Interviewer: What is the starting design, and how does it sit? We have a nanobody against a GIY-YIG nuclease family protein, with both chains numbered sequentially rather than by an antibody scheme.

Target: MAFYLVRARPRRELVAELSHRLEQGEFHQLRPFGHALTHSLQEARWDSAAREAVWEEEDYCTPPLAQERAAVLDRYFENLRVERVREGEGWQQIASLPSLWEPATNPDGEGARP

Starting nanobody: QVQLVESGGGLVQAGGSLRLSCAASGSSISPYDMGWYRQAPGKQRDFLAVIITDGRTNYADSVKGRFTISRDNAKNTAYLQMNSLKVEDTAVYYCAAYEYFEGLTTYWGQGTQVTVSS

Folding the sequences together gives this model.
């Protein structure tokens, strides 16, 4: 089973939509990769110097990530690149990066989050 | 740090229109992407619209063609024009500002109630 460290630049106008669809679990129904993709995107990190999202992705197709790109990734990201890794090594390489999905709060309301 | 205050909510008949305003203070909105969300009781928060710093926009399918997001950086304000309102649009509406400094950071307003009666 193959794993990839993925780097891609988010399309800024679509990031809020992606966040919403991830929260709704909309990708779980995409077989066979939907749960792995959901987990990878929820845990994605942010490389501020490169302005890229970075995550480890489990490979379910040939060529690597072809189905994930067609169904989801190409809509939300550009300049997608992959590097083959062993399971967990991609996450280890990026463990020091902050989460892509950093919640923040307005000072008056520690978050209007429900 | 930017602070956001929504206004313009209220009671409106189905088929009517409202314009929501999101006034910012503490900093300029110029470097932020601006967004609108809503939350009905017992439901998850729904994304509605975003306008990025260069003016490009994106809308949720449920509001596309009925709602329009805009911004006026000189007035430090973002807007949501809501037309053809439906009872299911009843919710608390939240303004958001996005920053990409250390990941995607979202600053939220307090919300404004919109109630659409049949």

Designer: All structures and outcomes here are computed predictions, not laboratory measurements. In the binder's CDR1 and CDR2 loops, Asp33 forms a salt bridge with target Arg12, Arg56 forms another with target Glu13, and Asn58 hydrogen-bonds to target Glu17. Framework Phe47 lies against the target helix at Ala16, Glu17 and His20. In CDR3, Tyr100 rests on target Arg12 and Trp46, while Leu104 pairs its backbone with target Leu100 and Glu102.

Interviewer: Each step edits the incumbent, the best binder so far, and is compared with it. What comes of serine in place of both Thr53 and Asn58?

Designer: The modelled interaction gets much weaker, so the starting design stays. Thr53 only grazes target Arg12, whereas Asn58 touches target Leu14 and bonds to Glu17. The variant has no reliable pose. Serine may be too short to replace that asparagine, but the edits aren't separated.

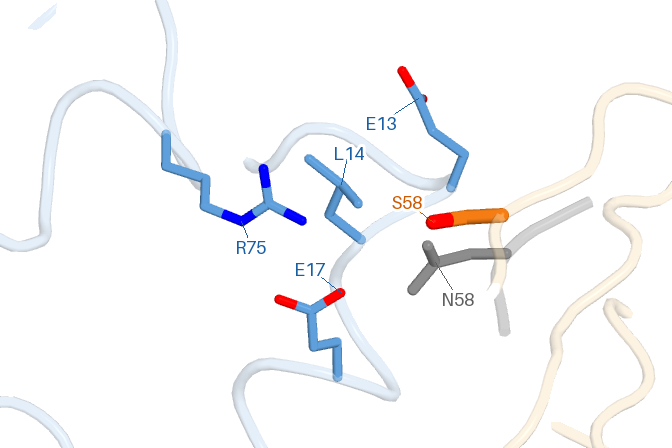
Serine in place of Asn58 near target Glu13, Leu14, Glu17 and Arg75, with the old side chain gray, the new orange and target residues blue. In every panel, a dashed line is a polar contact in that particular model; some don't hold up in repeat predictions, and the text doesn't count them.

Interviewer: What about phenylalanine in place of Leu104, with glycine in place of Thr106?

Designer: Predicted affinity increases, and this becomes the incumbent. Phe104 keeps leucine's contact with target Trp101, though not its backbone bonds, and position 106 still just brushes target Ala104 and Thr105. The pose shifts, and binder Val50 eases off target Glu13. An aromatic ring may suit the tryptophan better, or glycine may let the loop settle.

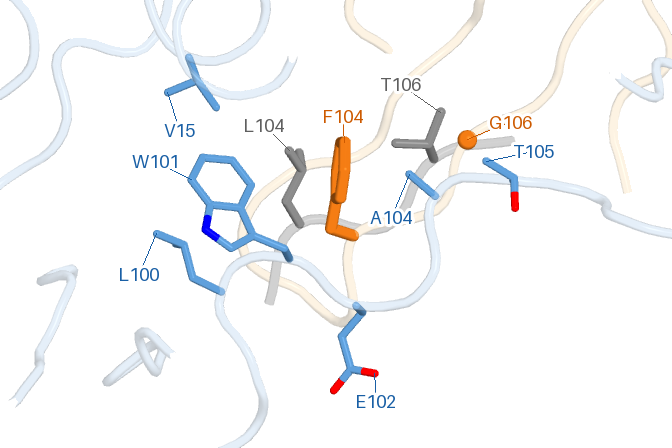
Phenylalanine in place of Leu104 and glycine in place of Thr106, near target Trp101, Ala104 and Thr105.

Interviewer: And threonine in place of Tyr100?

Designer: That is expected to hurt badly, and it is dropped. Tyr100 has no steady target contact in the incumbent, yet the variant can't be placed with confidence. The contacts don't explain this.

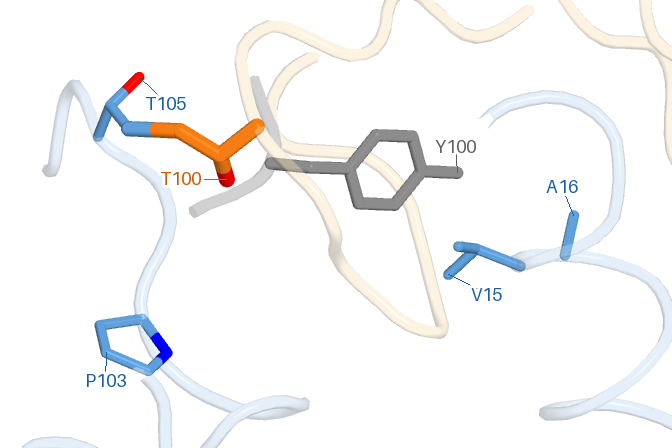
Threonine in place of Tyr100, near target Val15, Ala16, Pro103 and Thr105.

Interviewer: How does phenylalanine in place of Asp33 fare?

Designer: Predicted affinity decreases sharply, so Asp33 stays. Its carboxylate pairs with target Arg12, a salt bridge that a neutral ring cannot make, and no dependable pose emerges.

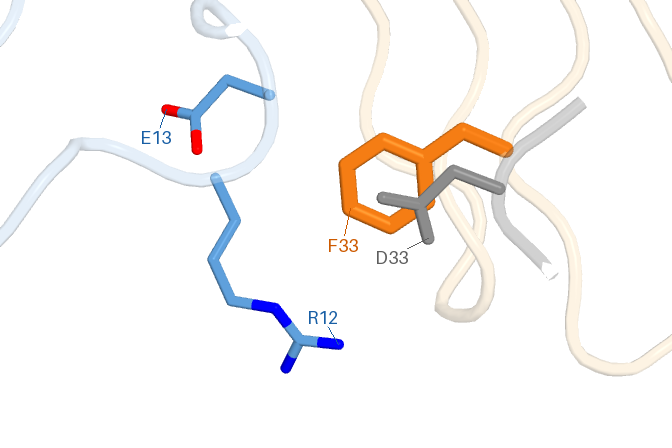
Phenylalanine in place of Asp33, beside target Arg12 and Glu13.

Interviewer: Take glycine in place of Tyr100, with leucine in place of Phe104.

Designer: The predicted effect is negative, and neither is kept. Position 100 has no stable partner before or after. Leu104 touches target Leu100 as well as Trp101, binder Asp46 meets target His20, and binder Glu102 gains a salt bridge to target Arg51. Losing the rings or loosening the loop may outweigh those gains.

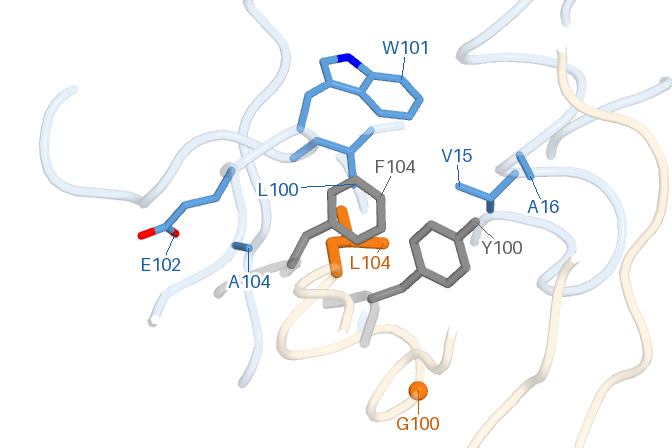
Leucine in place of Phe104 and glycine in place of Tyr100, near target Val15, Ala16, Leu100 and Trp101.

Interviewer: What happens with valine in place of Pro31 and tyrosine in place of Thr53?

Designer: Predicted affinity is about the same, so the incumbent stands. Both original residues skim target Arg12. Valine does likewise, while tyrosine lies against it. The pose shifts, bringing binder Phe104 to target Ala16 and Glu102, and binder Thr105 to that same glutamate, without evident benefit.

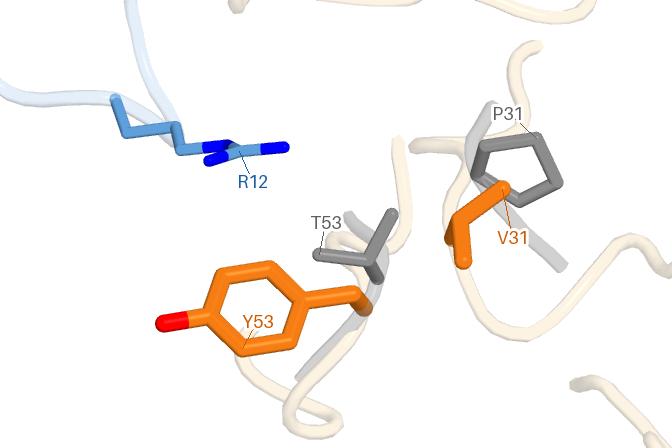
Tyrosine in place of Thr53 and valine in place of Pro31, beside target Arg12.

Interviewer: And tyrosine in place of Asn58?

Designer: The modelled interaction gets far weaker, and the edit is discarded. Asparagine fits against target Leu14 while bonding to Glu17, but tyrosine yields no trustworthy pose. Its ring may be too bulky, with its polar tip too far out.

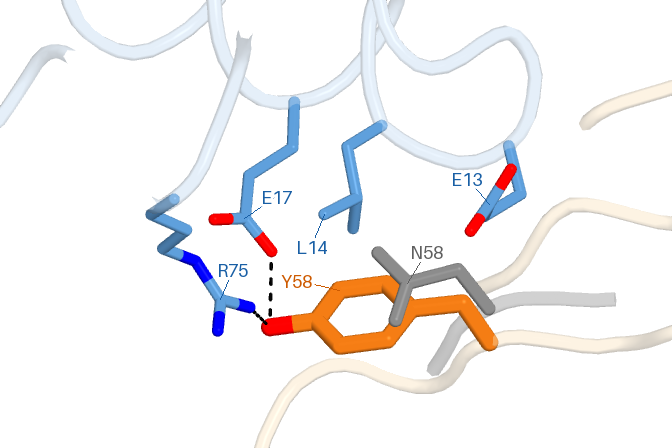
Tyrosine in place of Asn58, near target Glu13, Leu14, Glu17 and Arg75.

Interviewer: Suppose we have valine in place of Phe101 and leucine in place of Gly106.

Designer: The predicted effect is roughly neutral, and the incumbent remains. Phe101's backbone hydrogen bond to target Trp46 gives way to glancing contact, and position 106 stays peripheral. In the shifted pose, binder Tyr100 bonds to Trp46 instead, while binder Tyr98 and Phe104 reach target Ala16, perhaps compensating.

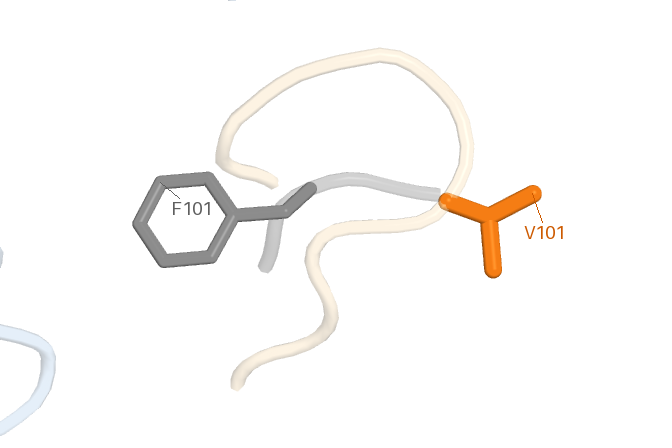
Valine in place of Phe101, with the old binder laid onto the new pose and no target residue close enough to draw.

Interviewer: What about leucine in place of Phe101, with alanine in place of Thr105?

Designer: This pair is expected to hurt and is left behind. Binder Thr105 hardly reaches target Pro103, whereas alanine pairs backbones with target Glu102 and touches Ala104. However, Leu101 loses the backbone bond to target Trp46. No neighbour takes it over this time, which may explain the cost.

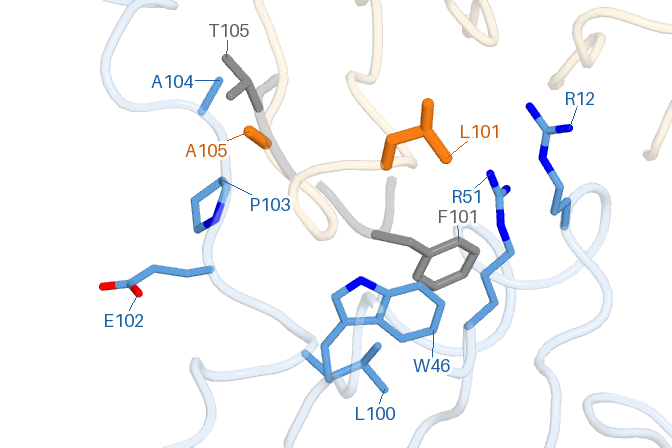
Leucine in place of Phe101 and alanine in place of Thr105, near target Trp46, Arg51, Glu102 and Ala104.

Interviewer: How about glutamine in place of Ile52, together with tyrosine in place of Asn58?

Designer: Predicted affinity decreases steeply, so both go. Ile52 lies across target Arg12 and Glu13, and Asn58 bonds to target Glu17, but the variant's placement is uncertain. Tyrosine alone already does similar damage, so this says little about glutamine.

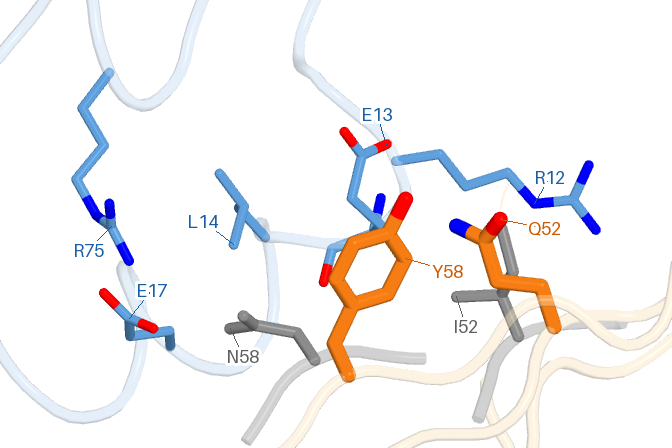
Tyrosine in place of Asn58 and glutamine in place of Ile52, near target Arg12, Glu13, Leu14 and Glu17.

Interviewer: And tyrosine in place of Asn58 with arginine in place of Gly103?

Designer: The predicted effect is strongly negative, leaving the incumbent unchanged. Gly103 has no regular target partner, and the variant has no convincing pose. Arginine evidently doesn't make up for replacing Asn58.

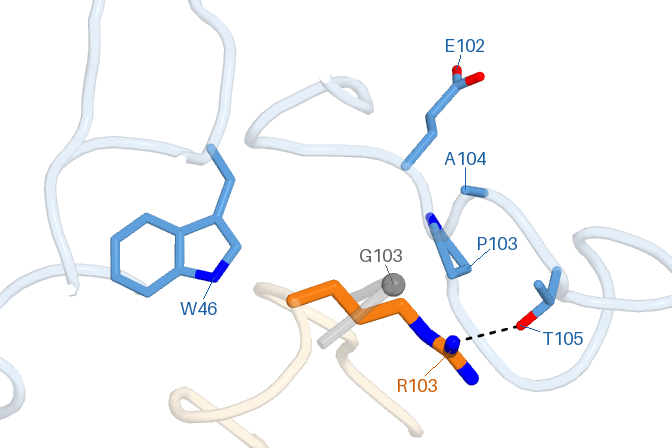
Arginine in place of Gly103, near target Trp46 and Glu102 through Thr105.

Interviewer: What does isoleucine in place of Asp33 do?

Designer: It is expected to hurt greatly and isn't kept. A hydrocarbon side chain cannot balance the charge of target Arg12 as aspartate does, and the pose becomes unreliable.

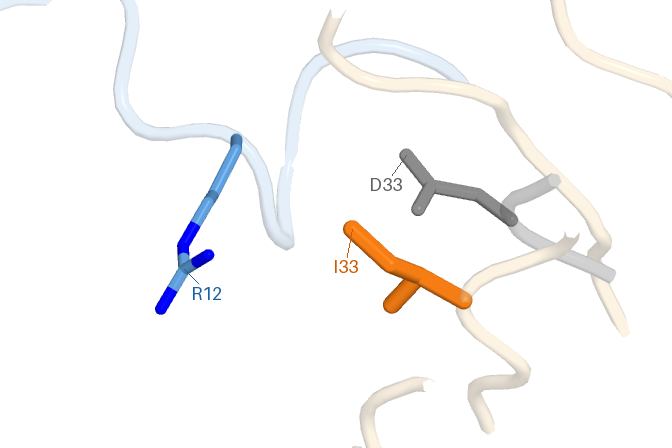
Isoleucine in place of Asp33, beside target Arg12.

Interviewer: And lysine in place of Asp33?

Designer: The modelled interaction again gets much weaker, so aspartate stays. There is no firm pose, but lysine would bring positive charge toward target Arg12. Aromatic, aliphatic and basic replacements all suffer, suggesting that the lost salt bridge is the common cause.

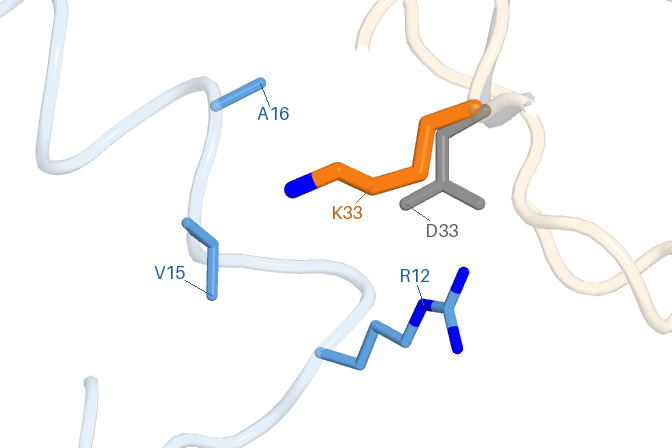
Lysine in place of Asp33, laid onto the earlier design's pose near target Arg12, Val15 and Ala16.

Interviewer: What about leucine in place of Tyr100, with serine in place of Phe101?

Designer: The modelled interaction gets stronger, making this the incumbent. Leucine rests on target Trp46, where tyrosine had no lasting contact. Serine keeps the backbone bond to Trp46, which therefore needs no ring. Binder Phe104 gains contact with target Ala16 and a backbone bond to target Glu102, which binder Thr105 now touches too. Leucine's nonpolar fit may help, though neither edit is isolated.

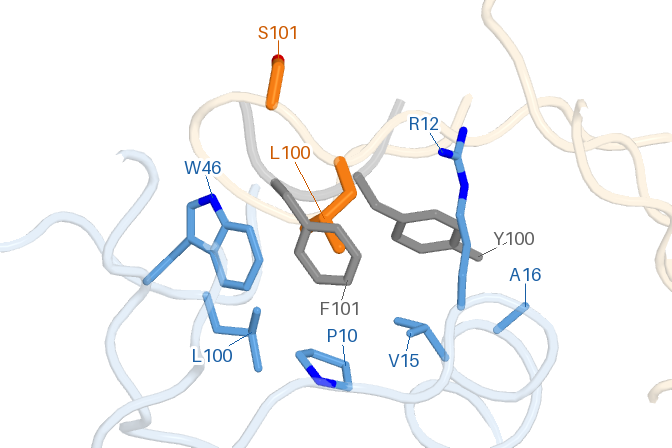
Leucine in place of Tyr100 and serine in place of Phe101, near target Pro10, Arg12 and Trp46.

Interviewer: And leucine in place of Tyr98?

Designer: Predicted affinity increases greatly, and the edit joins the incumbent. Tyrosine touches target Ala16 and Pro114, while leucine keeps only Pro114. Binder Phe104 now reaches that proline too, and binder Thr105 and Trp108 hydrogen-bond to the target backbone at Pro103 and Ala112, respectively. The smaller side chain plausibly lets the target's C-terminal stretch settle closer.

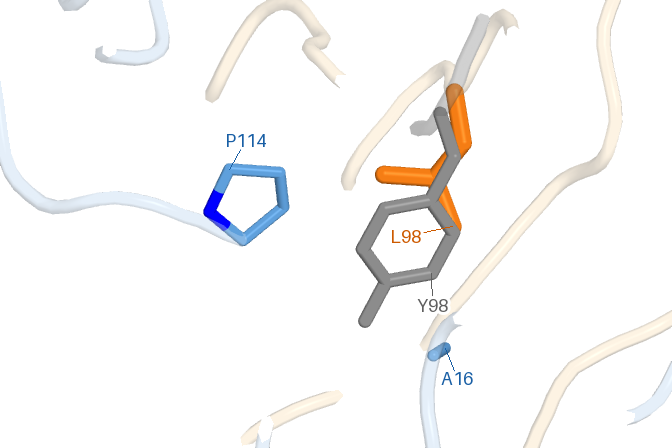
Leucine in place of Tyr98, beside target Ala16 and Pro114.

Interviewer: How does arginine in place of Tyr59 fare?

Designer: The modelled interaction is essentially unchanged, so tyrosine stays. Either residue merely grazes target Glu17, and the added positive charge produces no salt bridge.

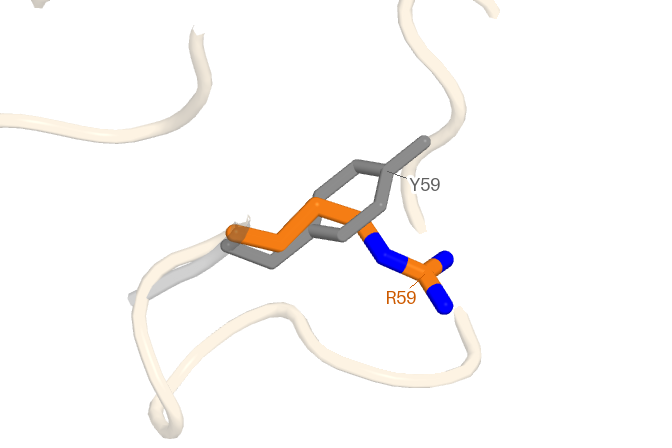
Arginine in place of Tyr59, with no target residue near enough to draw.

Interviewer: Take alanine in place of Val50 and aspartate in place of Asn58.

Designer: Together they are expected to hurt severely, and both are dropped. Val50 scarcely meets target Glu13, while Asn58 bonds to target Glu17. The variant has no credible pose. Aspartate lacks the amide's hydrogen-bond donor and could repel the glutamate, though alanine may contribute.

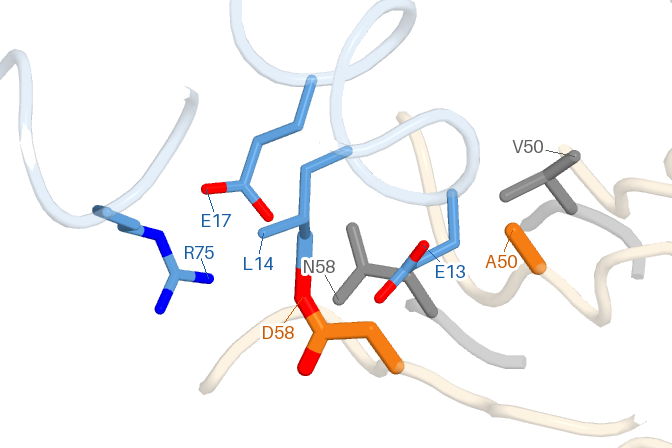
Aspartate in place of Asn58 and alanine in place of Val50, near target Glu13, Leu14 and Glu17.

Interviewer: What comes of aspartate in place of Leu100, with threonine in place of Gly106?

Designer: Predicted affinity decreases sharply, so the incumbent holds. Binder Leu100 touches target Pro10 and Trp46 and has a backbone bond to Arg51. Aspartate stays on Trp46, bonds to it and forms salt bridges with target Arg12 and Arg51. But Thr106 loses glycine's backbone pairing with target Thr105. Binder Leu98 leaves target Pro114, binder Ser101 loses its bond to Trp46, and binder Phe104 trades target Ala16 for Trp46 and Leu100. The new charge pairs apparently don't repay that rearrangement, which either edit could cause.

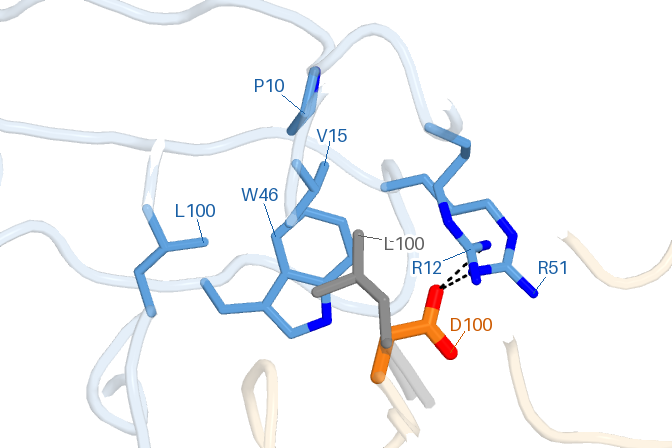
Aspartate in place of binder Leu100, near target Pro10, Arg12, Trp46 and Arg51.

Interviewer: And proline in place of Ile52, with isoleucine in place of Leu100?

Designer: The predicted effect is heavily negative, and neither is adopted. The edits alter the residue covering target Arg12 and Glu13 and the one against target Pro10 and Trp46, leaving no clear pose. Proline may distort the CDR2 backbone, or isoleucine's branching may fit poorly.

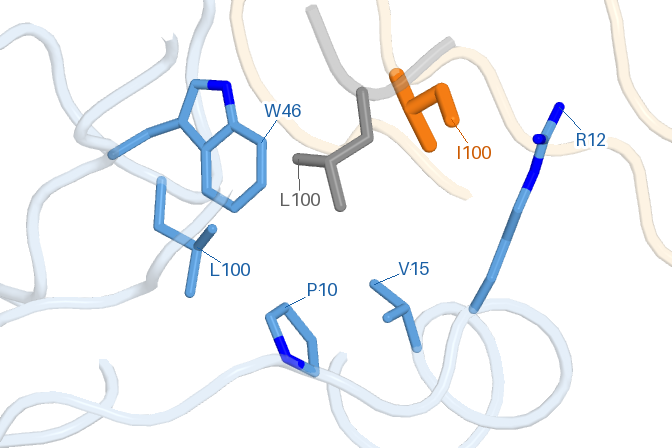
Isoleucine in place of binder Leu100, near target Pro10, Arg12, Val15 and Trp46.

Interviewer: Which design is best overall?

Designer: The one with leucine in place of both Tyr98 and Tyr100, serine in place of Phe101, phenylalanine in place of Leu104 and glycine in place of Thr106, all in CDR3. Its modelled interaction is far stronger than the starting design's, and its interface is confidently predicted.

Final nanobody: QVQLVESGGGLVQAGGSLRLSCAASGSSISPYDMGWYRQAPGKQRDFLAVIITDGRTNYADSVKGRFTISRDNAKNTAYLQMNSLKVEDTAVYYCAALELSEGFTGYWGQGTQVTVSS

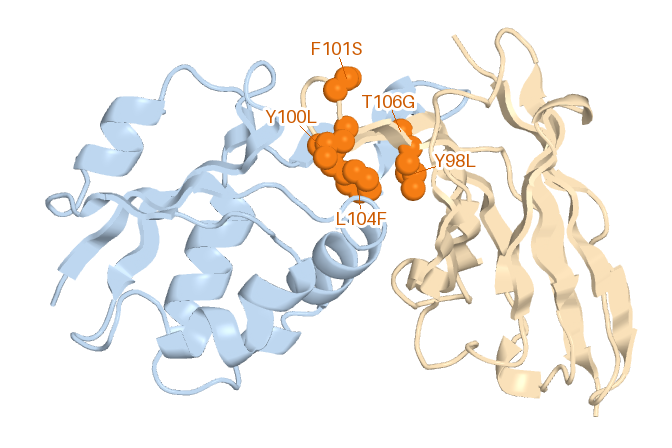
The final complex, with the target pale blue, the binder pale orange and side chains that differ from the start as orange spheres.

Interviewer: So what does this target want from a binder?

Designer: The predictions favor keeping acidic Asp33 opposite target Arg12 and the compact, neutral amide of Asn58 opposite target Glu17. Nearby, binder Ile52 supplies nonpolar contact, though it is never edited alone. Binder Arg56 pairs with target Glu13 and binder Phe47 covers the helix, but neither is varied.

In CDR3, they favor leucine over tyrosine at 98, against target Pro114, the clearest single gain. Paired edits support leucine at 100 against target Pro10 and Trp46, serine at 101 with its backbone bond to Trp46, an aromatic ring at 104 against target Trp101 and the helix, and glycine at 106 along the target backbone.

They argue against removing the charge at binder position 33, changing the size or charge at 58, and putting threonine at 100. They also caution against adding contacts for their own sake, since even new salt bridges can accompany a weaker modelled interaction.